# Nanobody substitutions against ferrous iron transport protein A

The target is ferrous iron transport protein A from Flavobacteriales: MTTLLDLEIEKKAIILEVLPSPLSAKMAEMGIIEGEELSLTFKAPFGDPIAIEMNGSLLSLRKNEASLVKIQLI

The starting nanobody, the first reference, is numbered sequentially along its chain: EVQLQASGGGFVQPGGSLRLSCAASGYPVSDLFIGWFRQAPGKEREFVSAITSGPGGRTYYADSVKGRFTISRDNSKNTVYLQMNSLRAEDTATYYCAPIIPLWDDRYDELRGYWGQGTQVTVSS

Modelled complex:
Amino acid sequence: MTTLLDLEIEKKAIILEVLPSPLSAKMAEMGIIEGEELSLTFKAPFGDPIAIEMNGSLLSLRKNEASLVKIQLI
Amino acid sequence: EVQLQASGGGFVQPGGSLRLSCAASGYPVSDLFIGWFRQAPGKEREFVSAITSGPGGRTYYADSVKGRFTISRDNSKNTVYLQMNSLRAEDTATYYCAPIIPLWDDRYDELRGYWGQGTQVTVSS
């Protein structure tokens, strides 16, 4: 239900699930995996791209990449 | 060596101005999506401003600094600047510049997680 697209600026979340896609292996390689904490650093108009902080790294994601990441707000 | 070096911090009175510099080495700064972030003691690091890669770099600002801070890029000096005007006590923090790297872009993997030393900005009355 709630995905990374729904996260508000400066809010934190825990990843619940990364939906299966051709991008799954790349997401796992970058640390976007179940149980990891992230925060939303900025969001461009219309939500594309967004930038998240995970484990000290800043990653930008396109809207279609962010929609694959289910989260729980914390 | 590849790094982003933040500098230009200092002490300033409320209402004053400072210009921070983020000098890149090892990469053309125009190839990088660069953000400014800040962290006050006891607080989490927060976004301040960013400028996208490419010739028409788009700029973004946190609401708390919009209208007061201006980010810019000078390709000839390989440097991104943050012009900070109308400074307030709440702007006191260590300021960092860091690259924001697309998920799929392996060209800059060695820069992931790089934050550098930062530069201290102190706004005191």
């Amino acid at each position: 239900m709630t995905t990374l697209l729904d996260l508000e600026i400066e809010k934190k979340a825990i990843i619940l699930e990364v939906l299966p896609s051709p991008l799954s292996a790349k997401m796992a390689e970058m640390g976007i995996i179940e149980g990891e904490e992230l925060s939303l650093t900025f969001k461009a108009p219309f939500g594309d791209p967004i930038a998240i902080e995970m484990n000290g790294s800043l990653l930008s994601l396109r809207k279609n990449e962010a929609s694959l990441v289910k989260i729980q707000l914390i | 060596e590849v790094q982003l070096q933040a500098s230009g911090g200092g002490f300033v009175q409320p209402g004053g101005s400072l210009r921070l510099s983020c000098a890149a080495s090892g990469y053309p700064v125009s190839d990088l999506f660069i953000g400014w972030f800040r962290q006050a003691p006891g607080k989490e690091r927060e976004f301040v401003s960013a400028i996208t890669s490419g010739p028409g770099g788009r700029t973004y600002y946190a609401d708390s600094v919009k209208g007061r801070f201006t980010i810019s890029r000078d390709n000839s000096k390989n440097t991104v600047y943050l012009q900070m005007n109308s400074l307030r006590a709440e702007d006191t923090a260590t300021y960092y510049c860091a690259p924001i790297i697309p998920l799929w872009d392996d060209r800059y993997d060695e820069l992931r997680g790089y934050w550098g030393q930062g530069t201290q900005v102190t706004v005191s009355s």

Nothing here is measured in the laboratory: all structures and outcomes are computational predictions.

## Round 1

G57->D with W104->Y is predicted to be neutral, so the reference stands. Nanobody position 57, in CDR2, makes no lasting target contact with either residue. In CDR3, tryptophan rests against target R62, whereas tyrosine meets the helical target residue L23, exchanging one partner for another.

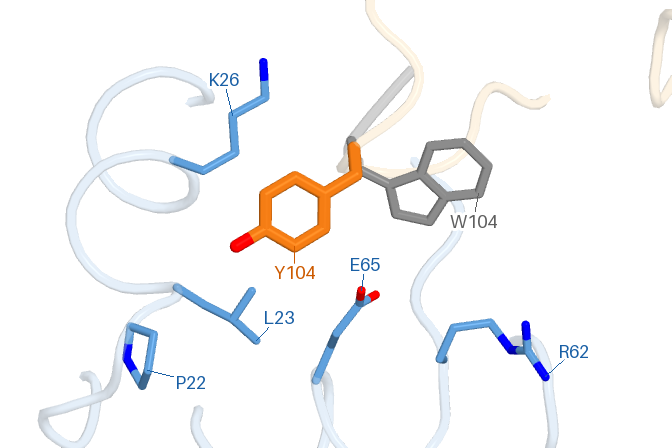
W104->Y near target L23 and R62, with the old side chain gray, the new one orange and target residues blue. Each close-up shows one of several predicted models, with close polar atoms joined by dashes; a bond that most other predictions lack is treated as absent in the text.

## Round 2

The CDR3 pair I100->L and L103->S ranks lower and is dropped. In the reference, I100 touches target S60, while L103 lies against target K26, M27 and M30 and shares a backbone hydrogen bond with S60. The variant cannot be placed reliably. Small, polar serine probably suits the methionine-rich patch poorly, although I100->L may contribute.

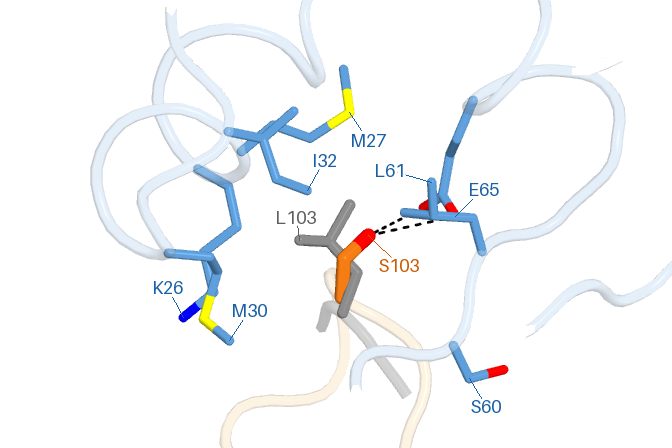
L103->S near target M27, M30 and S60.

## Round 3

Together, F33->W, I101->V and P102->A are predicted to be tolerated, leaving the reference unchanged. In CDR1, position 33 shifts from target F42 to P49 and S60. Valine at 101 extends the backbone pairing with target S60 to L58, and position 102 stays peripheral. Losses may offset these gains, since nanobody L103 leaves target K26 and nanobody R112 leaves target M30.

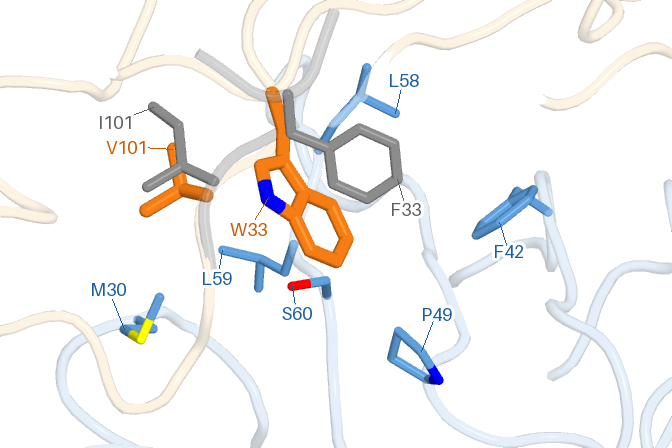
I101->V and F33->W with target F42, P49, L58 and S60.

## Round 4

With F33->Y, P99->F and G113->N, predicted binding is about the same, and none is kept. Tyrosine only grazes target F42, which phenylalanine contacts more fully. In CDR3, position 99 remains marginal to target L58, and position 113 to G56 and S57, so the larger side chains add little.

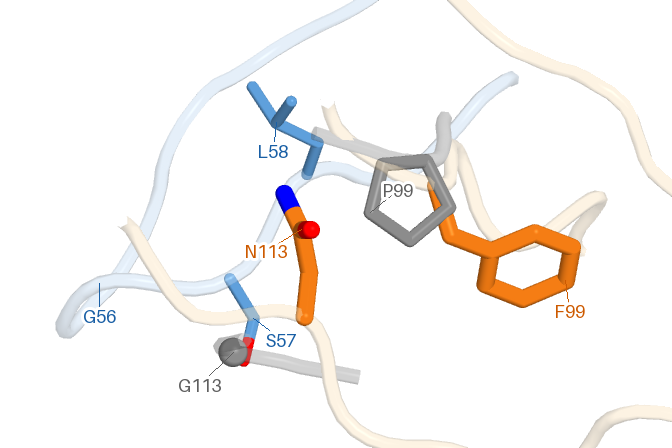
G113->N and P99->F beside target G56, S57 and L58.

## Round 5

Pairing F33->L with G113->N is predicted to be neutral, and the reference is retained. Leucine preserves the contact with target F42, suggesting that position 33 need not be aromatic. N113 settles against target S57, and nanobody A50 and I100 also reach target F42, without a net advantage.

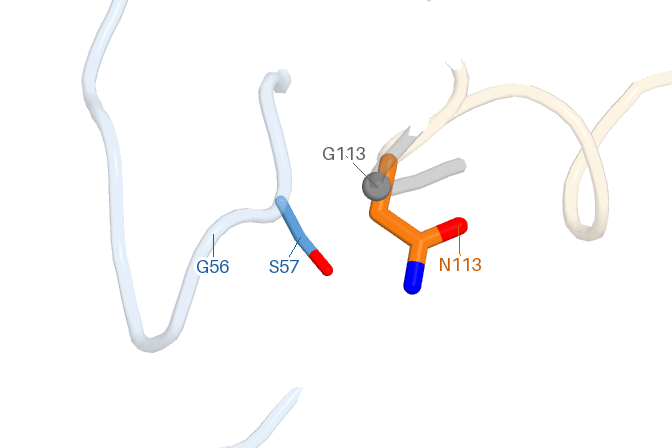
G113->N beside target G56 and S57.

## Round 6

W104->Q alone is predicted to be beneficial and gives the new reference. Tryptophan's contact with target R62 yields to light contacts with L23, R62 and E65. Nanobody L103 trades target K26 for L61, and nanobody R112 reaches target L59. Glutamine itself touches little, so removing the bulky indole may let neighboring residues seat better.

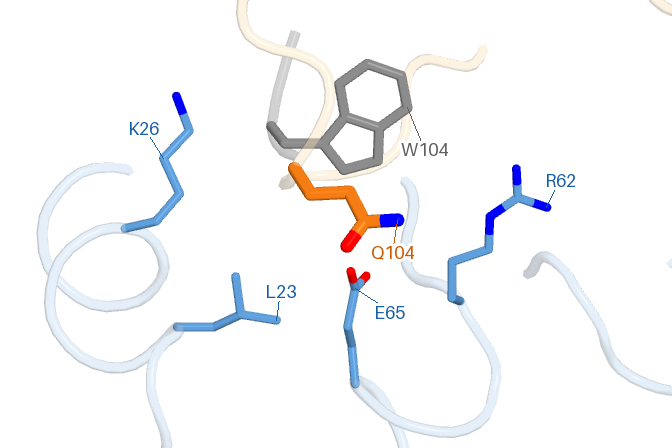
W104->Q among target L23, K26, R62 and E65.

## Round 7

D106->G with G113->D is predicted to be severely damaging and is discarded. The reference has a salt bridge from nanobody D106 to target K26, and G113 skims target G56, S57 and L58. The variant has no dependable binding position. Added loop flexibility, the missing salt bridge or a charge beside the target strand could each contribute.

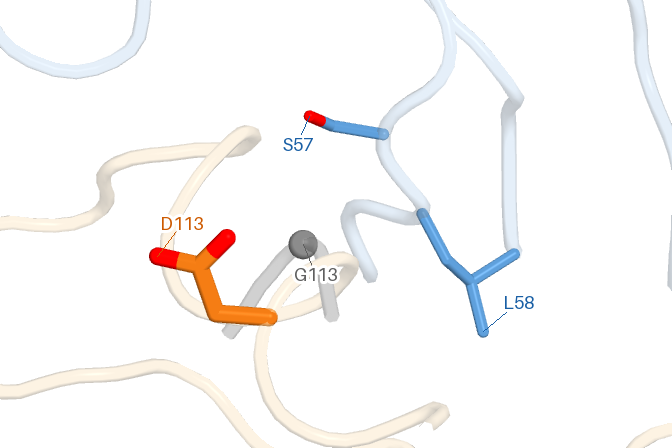
G113->D near target S57 and L58, with the variant overlaid on the reference pose.

## Round 8

F33->M plus L103->I ranks level with the reference, which stays. Methionine keeps target F42 but loses P49. Isoleucine retains leucine's contacts with target M27, M30, I32 and L61 and its backbone bond to S60, adding L59 and E65. This site appears to accept either branched aliphatic residue. Nanobody D106 loses its salt bridge to target K26, with no net predicted cost.

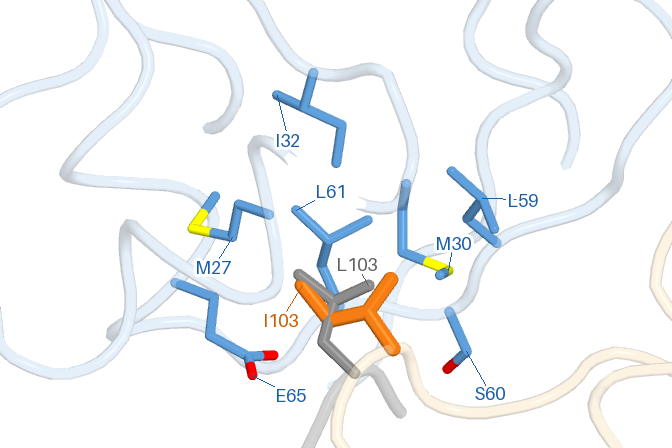
L103->I among target M27, M30, I32, L59 and L61.

## Round 9

The single substitution D106->Y is predicted to be neutral and is not adopted. Tyrosine lies against target K26 in place of the salt bridge, while nanobody L103 loses target M30. The charge at 106 therefore seems replaceable, making loss of that bridge an unlikely sole explanation for round 7.

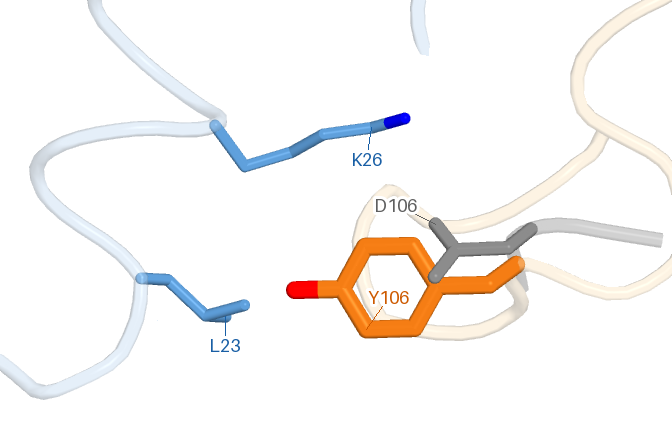
D106->Y near target L23 and K26.

## Round 10

Predicted binding is much weaker with D109->V and R112->V in CDR3, so both are dropped. In the reference, D109 forms a salt bridge with target K26, and R112 touches target L59 while sitting near that lysine's like charge. No reliable complex emerges for the variant. Two β-branched residues may distort the loop as well as remove contacts, but their effects cannot be separated.

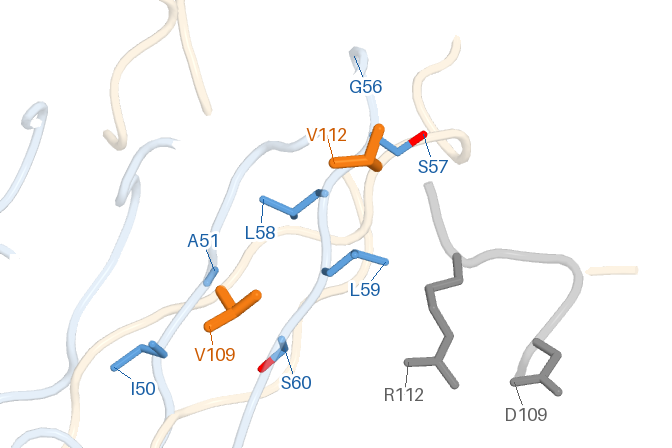
R112->V and D109->V with target S57, L58 and L59, the variant overlaid on the reference pose.

## Round 11

Combining I101->V, L103->K and G113->A is predicted to be strongly deleterious, and the reference stands. The variant's placement is uncertain. Nanobody I101 and G113 make only glancing contacts in the reference, whereas L103 sits among target M27, M30, I32 and L61. Lysine is the likeliest cause, since it would bring a charge into a hydrophobic patch near target K26, though it is not tested alone.

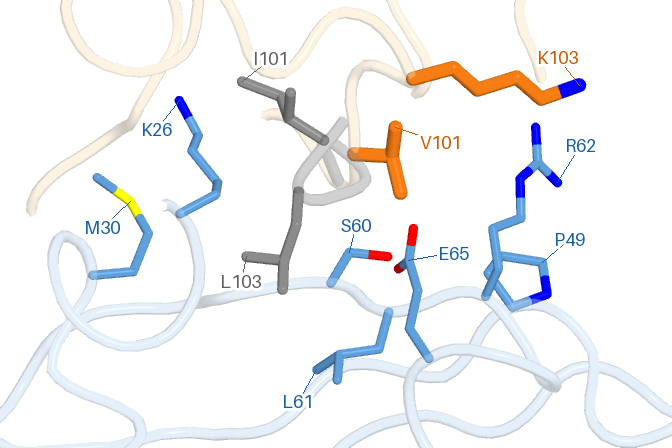
L103->K and I101->V near target K26, M30 and L61, with the variant overlaid on the reference pose.

## Round 12

I101->V with D105->A is predicted to boost binding, and this design becomes the reference. Where I101 only brushes target S60, V101 forms backbone hydrogen bonds with L58 and S60, as in round 3. A105 lightly touches target K26, while aspartate has no lasting partner. Nanobody Y108 gains target M30 and L59, although framework F37 and F47 leave target T41. Better strand pairing is a plausible explanation, but neither substitution is isolated.

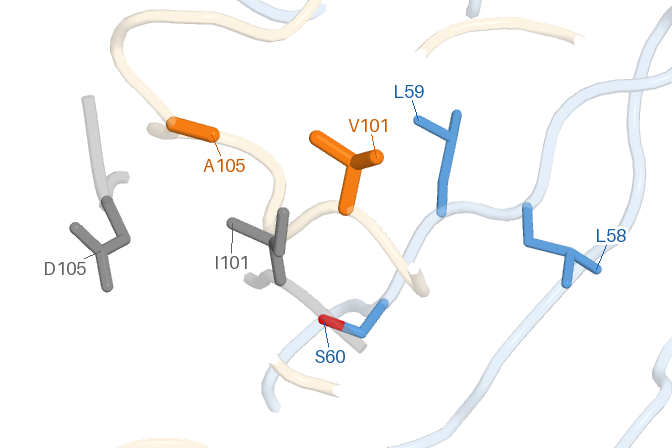
I101->V and D105->A with target L58, L59 and S60.

## Round 13

A design carrying P99->F and L103->Y ranks far lower and is set aside. Position 99 remains marginal to target L58. Tyrosine keeps leucine's side-chain partners and adds target L23, but loses the backbone bond to S60, while nanobody Q104 loses target L23. Because P99->F appears in the neutral round 4, crowding by the ring at 103 is the more likely cause.

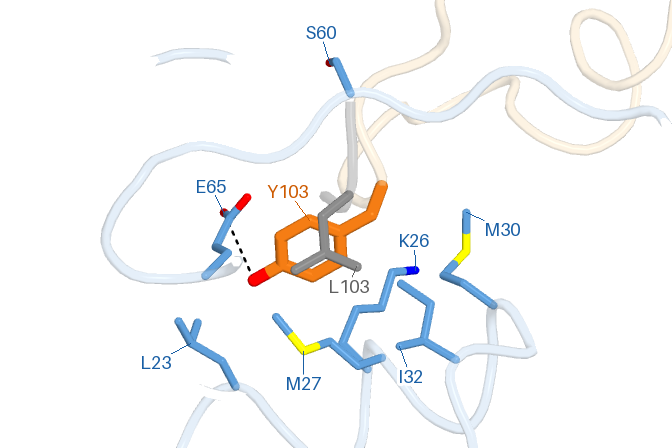
L103->Y among target L23, K26, M27, M30 and S60.

## Round 14

S53->P and Y108->W are together predicted to be tolerated, without replacing the reference. Nanobody position 53, in CDR2, has no stable target partner before or after. Tryptophan at 108 keeps tyrosine's contact with target M30 but loses L59, so the larger ring brings no evident advantage here.

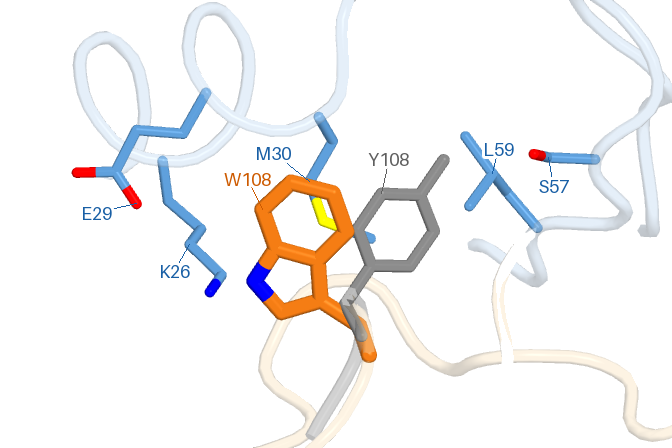
Y108->W near target M30 and L59.

## Round 15

Predicted binding is stronger with Q104->Y, A105->Q and Y108->W, and all are carried forward. Y104 gives up glutamine's contact with target L23 and hydrogen bond to E65. Q105 forms a backbone-mediated hydrogen bond with target K26, which alanine only grazes. W108 retains target M30 and L59 and adds S57. Nanobody V101 reaches target M30, while L103 loses its backbone bond to S60, so that bond appears dispensable. Tyrosine at 104 and tryptophan at 108 each occur in earlier neutral rounds, suggesting that the benefit depends on Q105 or on the combination.

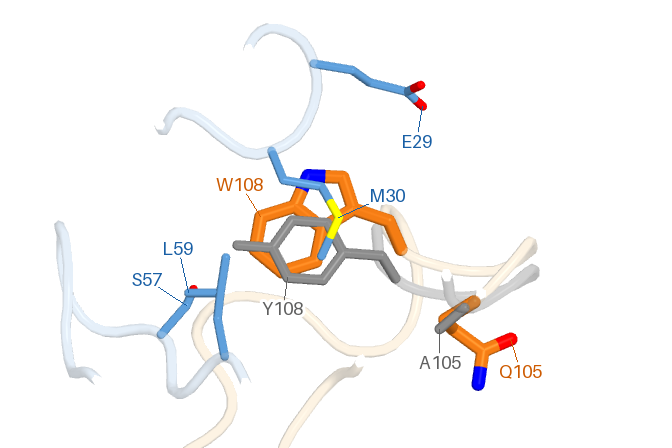
Y108->W and A105->Q with target E29, M30, S57 and L59.

## Round 16

P102->Y with G113->I is predicted to be advantageous and sets a new reference. Position 102 still only skims target M30 and S60, and isoleucine loses glycine's backbone hydrogen bond to target S57. Elsewhere, nanobody F37, L103 and Y104 gain target T41, K26 and L23, respectively, while V101, Q105 and W108 each give up contact. The substituted residues' own contacts do not explain the gain; a change in loop shape might.

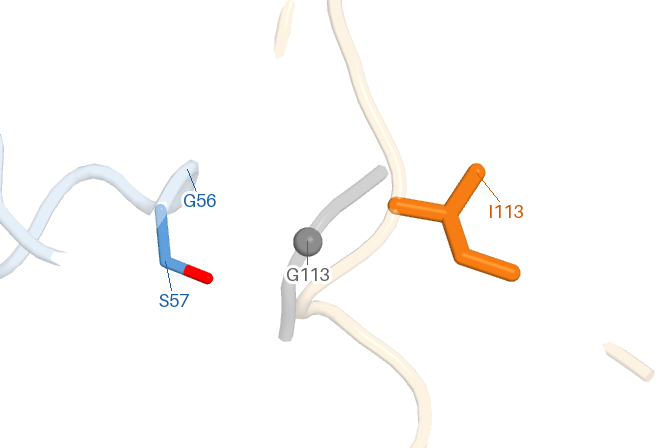
G113->I near target G56 and S57.

## Round 17

Y104->L with Y114->I is predicted to be neutral, so the reference is kept. Leucine loses tyrosine's contacts with target L23 and K26, and nanobody position 114 has no persistent contact either way. Nanobody L103 exchanges target K26 for L61. The ring at 104 thus appears nonessential.

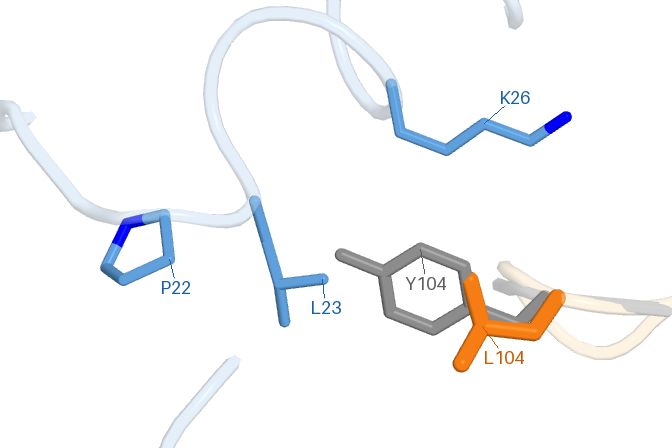
Y104->L near target P22, L23 and K26.

## Final design and target preferences

The best design comes from round 16 and ranks far higher than the start, with a confidently predicted interface. It carries I101->V, P102->Y, W104->Y, D105->Q, Y108->W and G113->I, all in CDR3.

Final sequence: EVQLQASGGGFVQPGGSLRLSCAASGYPVSDLFIGWFRQAPGKEREFVSAITSGPGGRTYYADSVKGRFTISRDNSKNTVYLQMNSLRAEDTATYYCAPIVYLYQDRWDELRIYWGQGTQVTVSS

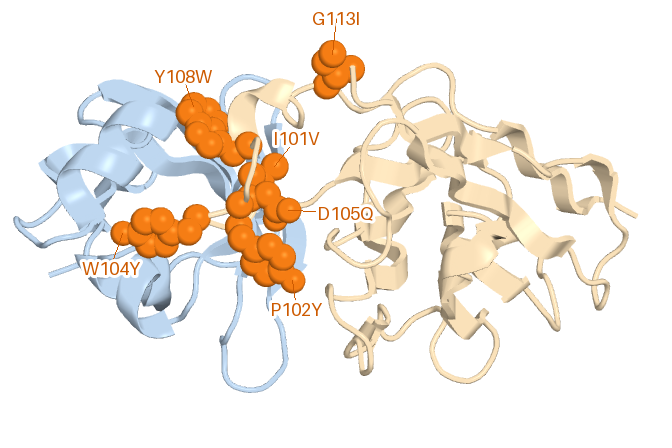
The final complex, with the target pale blue, the nanobody pale orange and side chains that differ from the start as orange spheres.

The predictions favor a CDR3 that pairs with the target's L58–S60 strand and covers the neighboring helix. Nanobody V101 supplies the backbone pairing, supported by hydrophobic I100. Position 103 suits leucine or isoleucine against target M27 and M30, and an aromatic residue at 108 covers M30. Position 104 accepts varied side chains, although glutamine ranks higher than tryptophan in the starting background.

Outside CDR3, nonpolar and aromatic side chains carry much of the modelled interface: nanobody F37 meets target T41 and L58, F47 meets F42, and Y60 meets F42, A44 and P45. Framework R45 adds a salt bridge to target E53, while position 33 tolerates several hydrophobic residues.

The predictions argue against serine, lysine or tyrosine at 103, against glycine at 106 with aspartate at 113, and against valines at both 109 and 112. Each warning rests on combined substitutions, so the individual causes remain inferred.